Mutating a nanobody against Clostridiaceae thioredoxin

The starting design is a 119-residue nanobody that sits across the loops around the active site of its target, a Clostridiaceae thioredoxin. All structures and binding effects here are computed estimates that only experiments could confirm.

Target: MLEVNGLNFDKEVLGEGKLVVADFWASWCNPCKMLMSILSEVSEEMGEKVKFVKINVEDNPQLAQKFNVKNLPTLMVFNEGELKDMMVGFKPKPQVKSFVQKNL

Starting nanobody: QVQLVESGGGLVQAGGSLRLSCAASGSAVNIPYSGWYRQAPGKQRELVAAIYLAGIKKYADSVKGRFTISRDNAKNTVYLQMNSLKPGDTAVYYCNLARLRGHIIIIYWGQGTQVTVSS

This is the structural model for those sequences.
Amino acid sequence: MLEVNGLNFDKEVLGEGKLVVADFWASWCNPCKMLMSILSEVSEEMGEKVKFVKINVEDNPQLAQKFNVKNLPTLMVFNEGELKDMMVGFKPKPQVKSFVQKNL
Amino acid sequence: QVQLVESGGGLVQAGGSLRLSCAASGSAVNIPYSGWYRQAPGKQRELVAAIYLAGIKKYADSVKGRFTISRDNAKNTVYLQMNSLKPGDTAVYYCNLARLRGHIIIIYWGQGTQVTVSS
């Protein structure tokens, strides 16, 4: 998954034409690591229609503040540069796929 | 619910020292992460130091060898010892901590304490 930070967020997330799923995470967050394994699998299955990116909140506190990220993990869906949907906390793969698919 | 109160900021001459404290109140259990951040006027907030559940510490390159993060679990307090202070260290300093509850991490921030380093 592409690493996004304050330098490339506008280009890679807001400037992307297809649906973007952004995973807000931290290296010390075990539920985040569990979700990343699931997102890797979902990305392989859906990557033609959906761009998956990750945003480390420890390294990017300004992005986390901008989107009011107070819980981890948090998935945010962006479409045409606008925040469309959000999921908080770890969920099993079927629920993650359903969350992404309902936003296509 | 956790509330964080920073203290220990103030005005200090270059080369001096300050010790910041971040006291956590409420139900502050299962804390895998605590960090100190700073924000100078017109700049983005940046990580200064972090301490993890295992006691591993991380520092920004600009403060390595001068700042030390530590934690007193009995007092639910995280400290930042700042030595050899420089005018470039002038900023509002914020602490945060992360609380694990189930499969969710909840992040809490303090209100900030001003540190001013005069030349």

Numbering runs sequentially along each chain, not by an antibody scheme. The binder's Tyr33 (CDR1), Tyr52 (CDR2), and Ala98 and Ile105 (CDR3) gather around target Trp28. Binder Tyr52 also hydrogen-bonds to target Glu58, and binder Lys58 forms salt bridges with target Glu58 and Asp59. CDR3 pairs its backbone with that of target Lys70 and Leu72, while the framework leans on a target helix at Pro61 and Gln62.

Each step mutates the best design so far and is compared with it.

1. Binder Ile107, in CDR3, lies against target Lys70 and Leu72 and shares a backbone hydrogen bond with Lys70. With I107L, is binding tightened or loosened? Prediction: tightened, by the look of it, and the mutation is kept. Leucine makes the same contacts, and binder Tyr33 gains a hydrogen bond to target Glu58. Moving the side-chain branch away from the backbone may let the nanobody settle more closely.

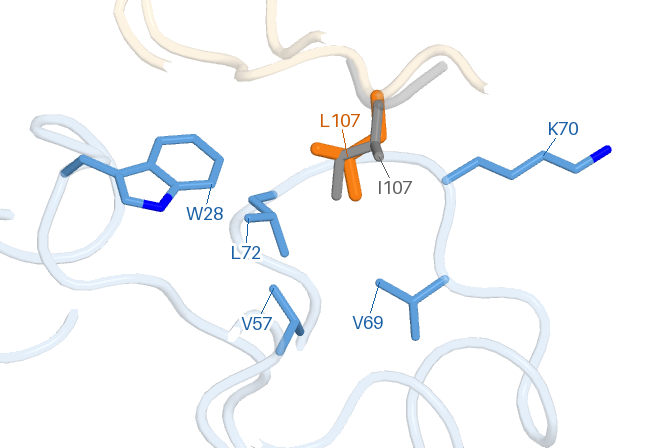
I107L, with the old side chain gray, the new one orange, and target Trp28, Val57, Val69, Lys70 and Leu72 blue. These views use one predicted model apiece and draw its polar contacts as dashes; some don't hold up in repeat predictions, and the text doesn't count them.

2. Binder Leu100, in CDR3, rests on target Pro31. Is L100I deleterious to binding? Prediction: yes, deleterious, so leucine stays. Isoleucine finds no lasting contact. Some contacts form elsewhere, but the new Tyr33 hydrogen bond goes, as do those from binder Leu47 to target Glu58 and binder Ile104 to target Gly89, both packing contacts. Leucine's shape probably reaches the proline ring better.

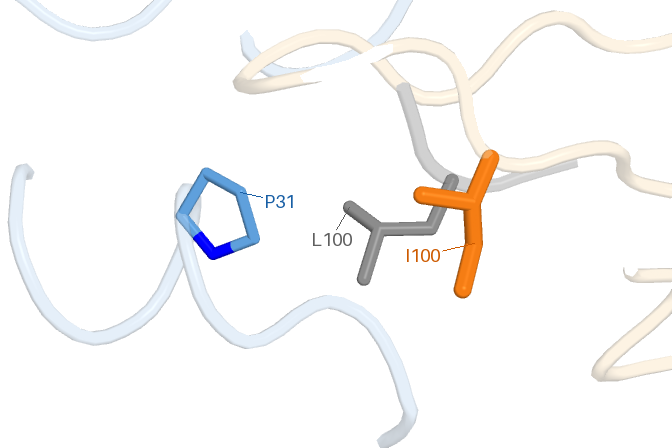
L100I beside target Pro31.

3. In CDR3, binder His103 leans on target Phe90, while binder Ile106 only grazes target Lys70 and Asn71. Does H103N+I106N undermine what the best design so far does well? Prediction: no, it builds on it, and both are kept. Asn106 hydrogen-bonds to target Asn71, Asn103 sits loosely near target Phe90, and binder Arg45 gains a hydrogen bond to target Gln65. An amide plausibly suits the polar Asn71 better than a hydrocarbon does, but neither mutation can be credited alone.

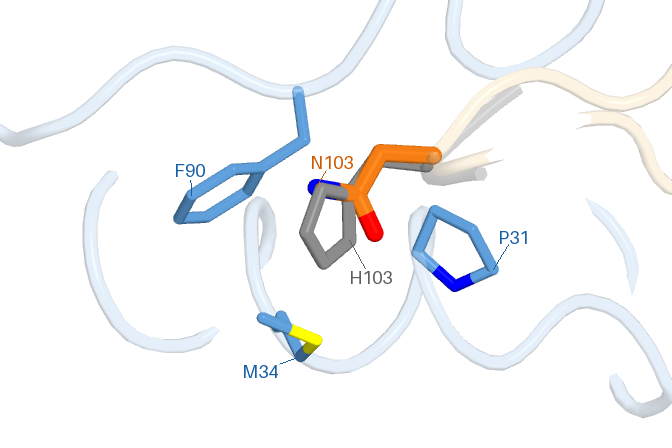
H103N with target Pro31, Met34 and Phe90.

4. Binder Ile105 nestles among target Trp28, Cys29 and Leu72, with a backbone hydrogen bond to Leu72. Is I105V tolerated without loss of affinity? Prediction: yes, with affinity about unchanged, though it is not adopted. The shorter valine gives up packing against Leu72 but keeps the backbone bond, and binder Asn103 gains a backbone bond to target Phe90. These changes may offset each other.

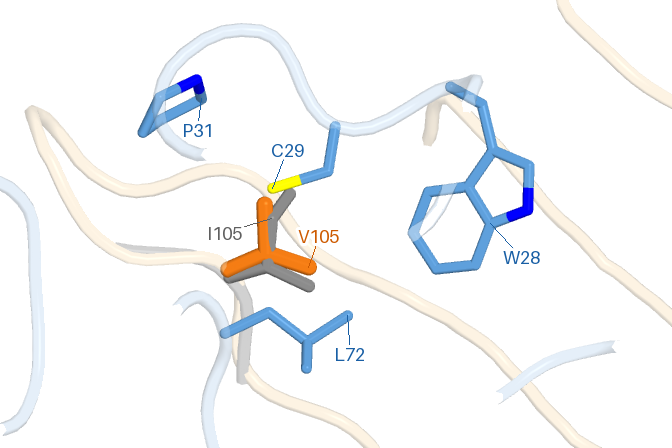
I105V with target Trp28, Cys29, Pro31 and Leu72.

5. Binder Ala54, in CDR2, has no persistent contact with the target. Would one anticipate the A54D variant to bind less well? Prediction: no, one would anticipate better binding, and it is carried forward. Aspartate makes no persistent contact either, so the contacts do not explain the gain.

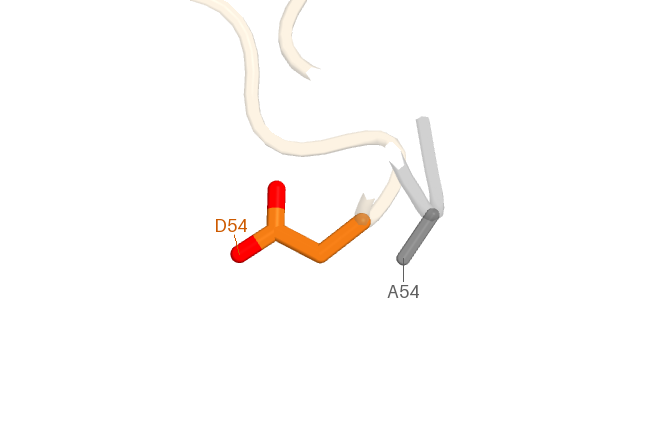
A54D, with no target residue near enough to draw.

6. Binder Tyr52 touches target Trp28 and Glu58 and hydrogen-bonds to the latter. What is the call on Y52R: keep, cut or indifferent? Prediction: cut; binding worsens greatly. Arginine forms a salt bridge with target Asp59 but abandons the tyrosine's contacts. Target Glu58 also loses its hydrogen bond from binder Tyr33 and its contact with binder Leu47. Even beside an acidic patch, a positive charge seems a poor substitute for a well-placed ring and hydroxyl.

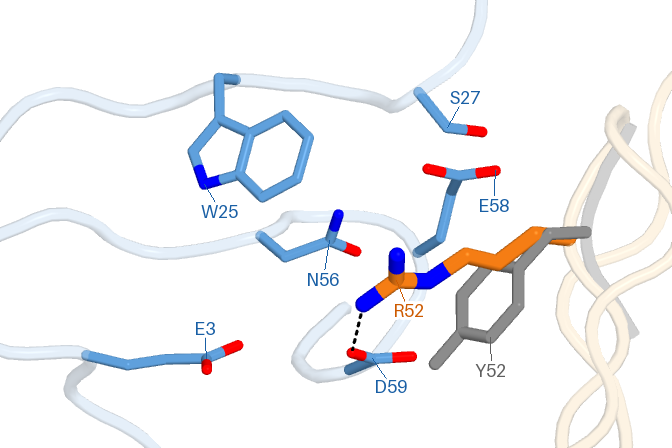
Y52R, with the old binder laid onto the new pose, near target Trp25, Ser27, Asn56, Glu58 and Asp59.

7. Binder Ile105 still touches target Trp28, Cys29 and Leu72, now in a design carrying A54D. With I105V, is binding tightened or loosened? Prediction: seemingly neither, and isoleucine stays. Valine again loses the Leu72 packing and keeps the backbone bond, while binder Tyr37 gains a hydrogen bond to the backbone of target Glu58. Isoleucine's extra carbon appears dispensable.

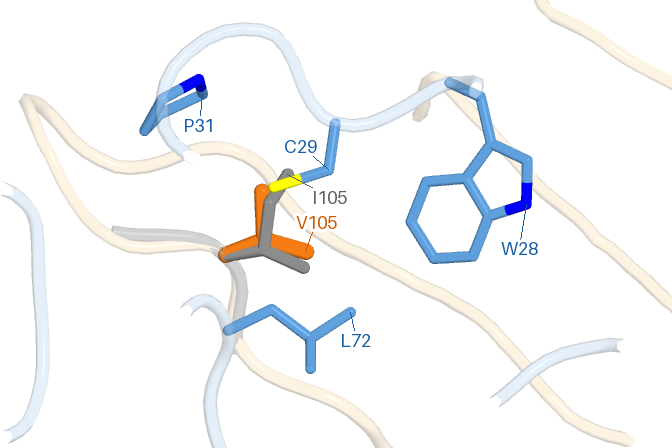
I105V beside target Trp28, Cys29, Pro31 and Leu72.

8. Binder Leu107 fits against target Lys70 and Leu72, its backbone bonded to Lys70. Is L107F deleterious to binding? Prediction: yes, severely, and it is dropped. Phenylalanine retains only the Leu72 contact, and binder Tyr33 and Leu47 lose interactions with target Glu58. The rigid ring is probably too bulky to let the two backbones pair here.

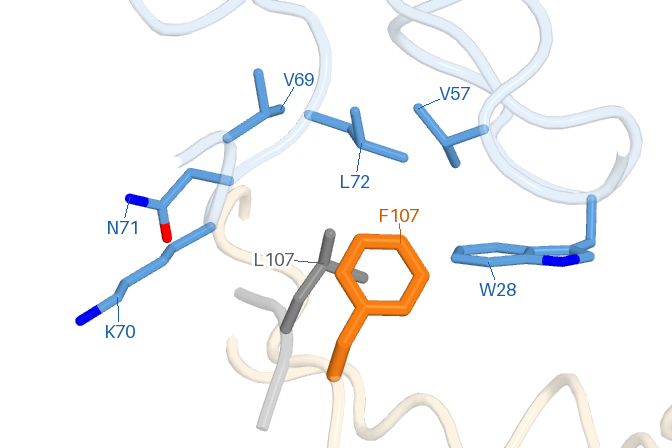
L107F among target Trp28, Val57, Val69, Lys70, Asn71 and Leu72.

9. Binder Tyr33 spans target Trp28 and Glu58, hydrogen-bonding to the glutamate. Does Y33L undermine what the best design so far does well? Prediction: yes, it badly undermines it, so tyrosine stays. The variant cannot be placed reliably on the target. Leucine has neither a flat ring nor a hydroxyl, which suggests that hydrophobicity alone is not enough here.

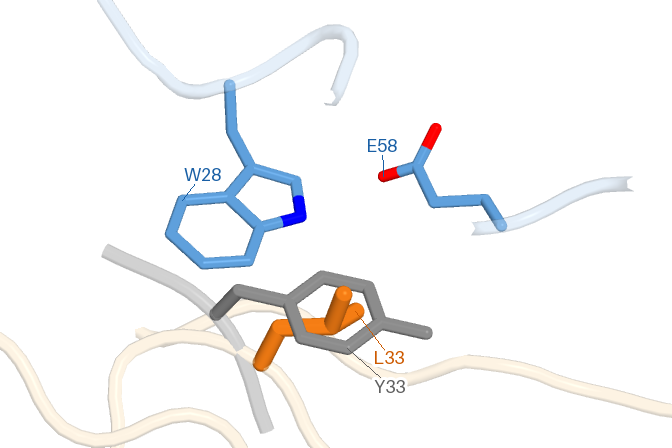
Y33L with target Trp28 and Glu58.

10. Binder Ile104, in CDR3, contacts target Asn71 and Gly89. Is I104M tolerated without loss of affinity? Prediction: yes, affinity is about the same, and isoleucine is retained. Methionine touches the same residues, so this spot may care little about the exact shape of a nonpolar side chain.

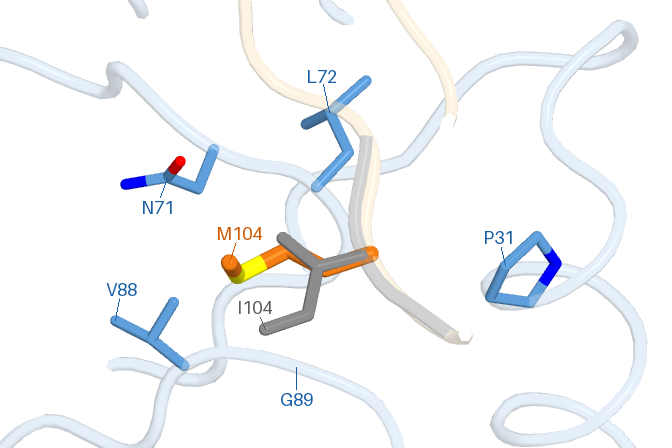
I104M with target Pro31, Asn71, Leu72, Val88 and Gly89.

11. Binder Ala50, in CDR2, just brushes target Glu58, and binder Asn103 now lies against target Phe90 with a backbone hydrogen bond. Would one anticipate A50P+N103S to bind less well? Prediction: yes, much weaker binding is anticipated, and the pair is discarded. No dependable bound arrangement emerges. Proline restricts the backbone and removes an amide hydrogen, so it may distort the strand leading to binder Tyr52, but the serine's part cannot be separated out.

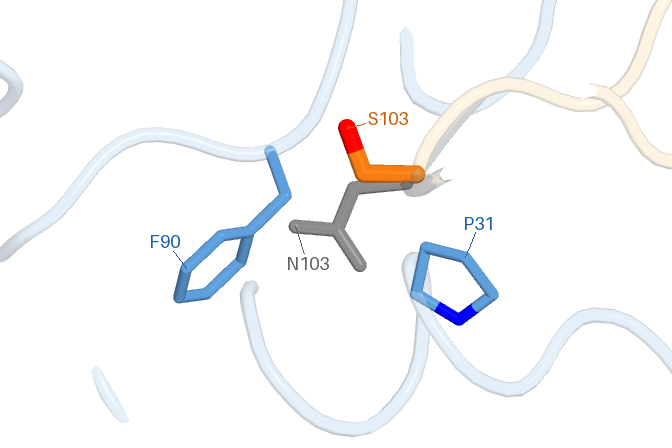
N103S with target Pro31 and Phe90.

12. Binder Leu107 touches target Lys70 and Leu72, and L107I restores the starting residue. Keep, cut or indifferent? Prediction: cut; binding worsens sharply. Isoleucine preserves the local contacts and even reaches target Trp28, but binder Tyr33 lets go of target Glu58, and binder Arg45 no longer rests against target Gln65. As in step 1, branching here seems to affect how the rest of the nanobody sits.

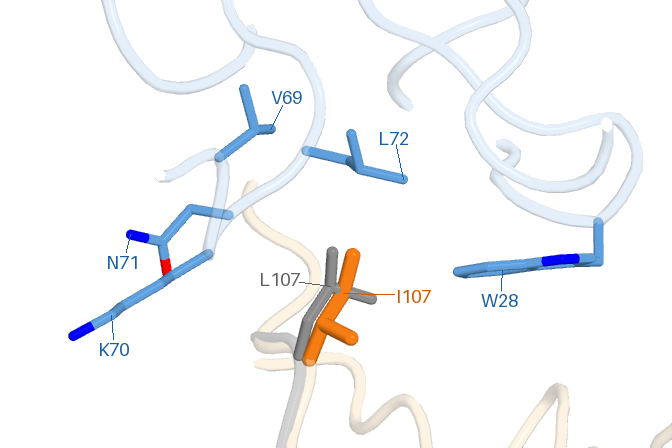
L107I with target Trp28, Val69, Lys70, Asn71 and Leu72.

13. Binder Ala98 abuts target Trp28, and binder Asn103 bonds to the backbone of target Phe90. With A98F+N103M, is binding tightened or loosened? Prediction: greatly loosened, by the look of it, and neither is kept. Phe98 touches target Trp28 and Val57, while Met103 trades target Phe90 for Gly89. Contacts appear elsewhere, but binder Tyr33 and Leu47 lose interactions with target Glu58. Crowding by the new ring, the missing backbone bond or both may be responsible.

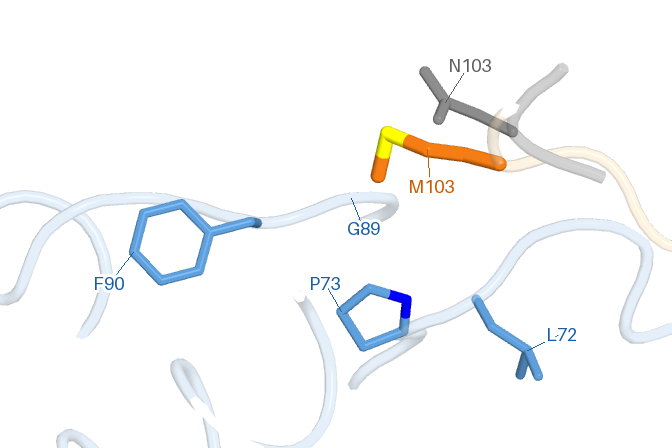
N103M, with the old binder laid onto the new pose, near target Leu72, Pro73, Gly89 and Phe90.

14. Binder Tyr33 and Tyr52 each touch target Trp28 and hydrogen-bond to target Glu58. Is Y33F+Y52N deleterious to binding? Prediction: yes, deleterious, and both tyrosines stay. Phe33 holds Trp28 but not Glu58, and Asn52 makes no lasting contact. Releasing the glutamate is a likely cost, though the two mutations' shares are unknown.

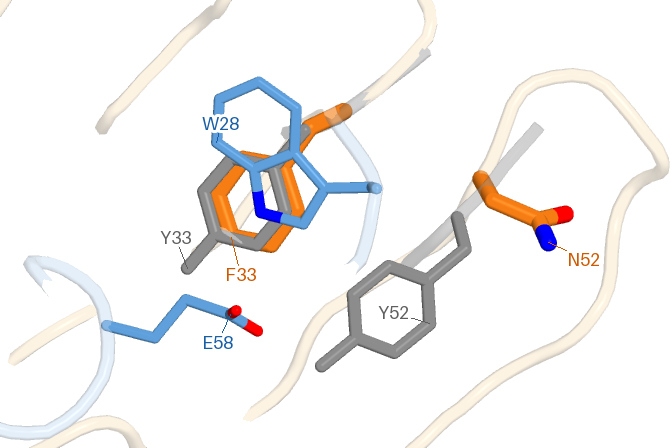
Y33F+Y52N with target Trp28 and Glu58.

15. Binder Ala98 sits directly against target Trp28. Does A98G undermine what the best design so far does well? Prediction: no, it builds on it, and glycine is kept. Gly98 hardly reaches Trp28, but binder Pro32 and Leu107 now meet that ring, and binder Tyr37 hydrogen-bonds to the backbone of target Glu58. Removing a methyl group may let the neighbours close around the tryptophan.

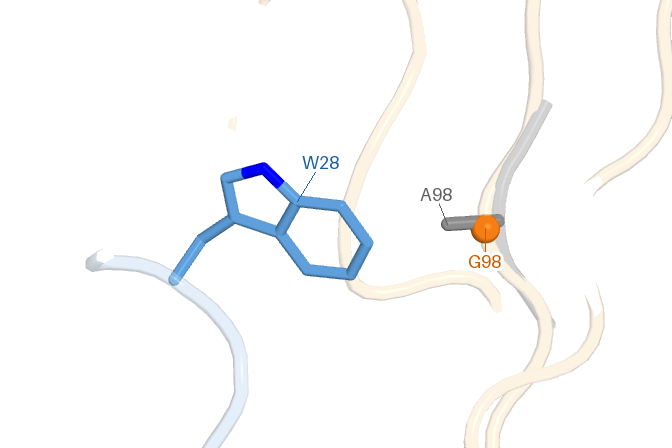
A98G beside target Trp28.

16. Binder Tyr33 contacts target Trp28 and Glu58, while binder Leu107 contacts target Trp28, Lys70 and Leu72. Is Y33I+L107M tolerated without loss of affinity? Prediction: no, much affinity is lost, and the pair is rejected. The variant's position on the target is too uncertain to assign contacts. The resemblance to Y33L points to the missing aromatic ring, although methionine may contribute.

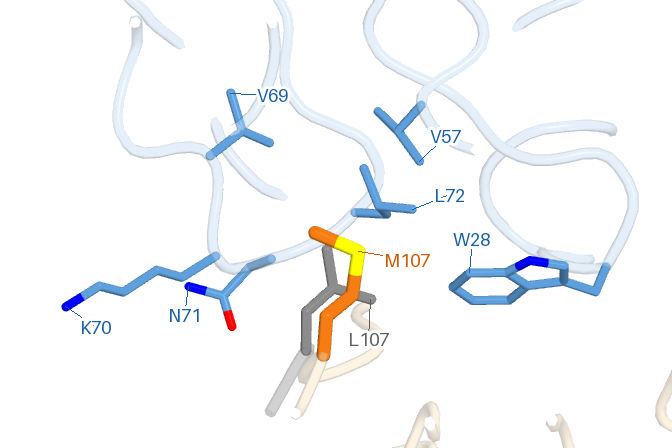
L107M among target Trp28, Val57, Val69, Lys70, Asn71 and Leu72.

The best design overall carries A54D+A98G+H103N+I106N+I107L. It is predicted to bind far better than the start, with a confidently modelled interface.

Final nanobody: QVQLVESGGGLVQAGGSLRLSCAASGSAVNIPYSGWYRQAPGKQRELVAAIYLDGIKKYADSVKGRFTISRDNAKNTVYLQMNSLKPGDTAVYYCNLGRLRGNIINLYWGQGTQVTVSS

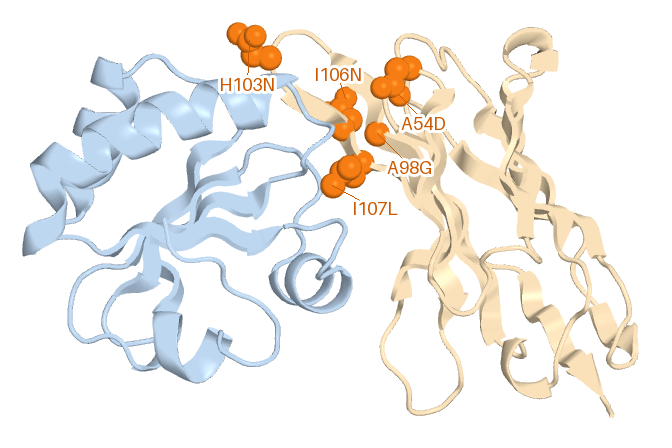
The final complex, with the target pale blue, the binder pale orange and the side chains that differ from the start as orange spheres.

The predictions favor a binder that surrounds target Trp28 while holding target Glu58. Tyrosines at binder positions 33 and 52 serve both purposes, backed by binder Lys58, whose charge pairs with target Glu58 and Asp59. Glycine at binder position 98 appears to leave room for the tryptophan.

They also favor a CDR3 whose backbone bonds to target Lys70, Leu72 and Phe90. On the binder, that goes with leucine at 107, isoleucine or valine at 105, isoleucine or methionine at 104, and asparagines at 103 and 106, which are supported as a pair. Leucine at 100 covers target Pro31, and aspartate at 54 helps for reasons the contacts do not show.

The binder changes they disfavor are aliphatic residues at 33, arginine at 52, isoleucine at 100 or 107, and phenylalanine at 107. Proline at 50 and phenylalanine at 98 are suspect, though each appears only alongside another mutation. A new local contact does not seem worth a weakened hold on target Glu58.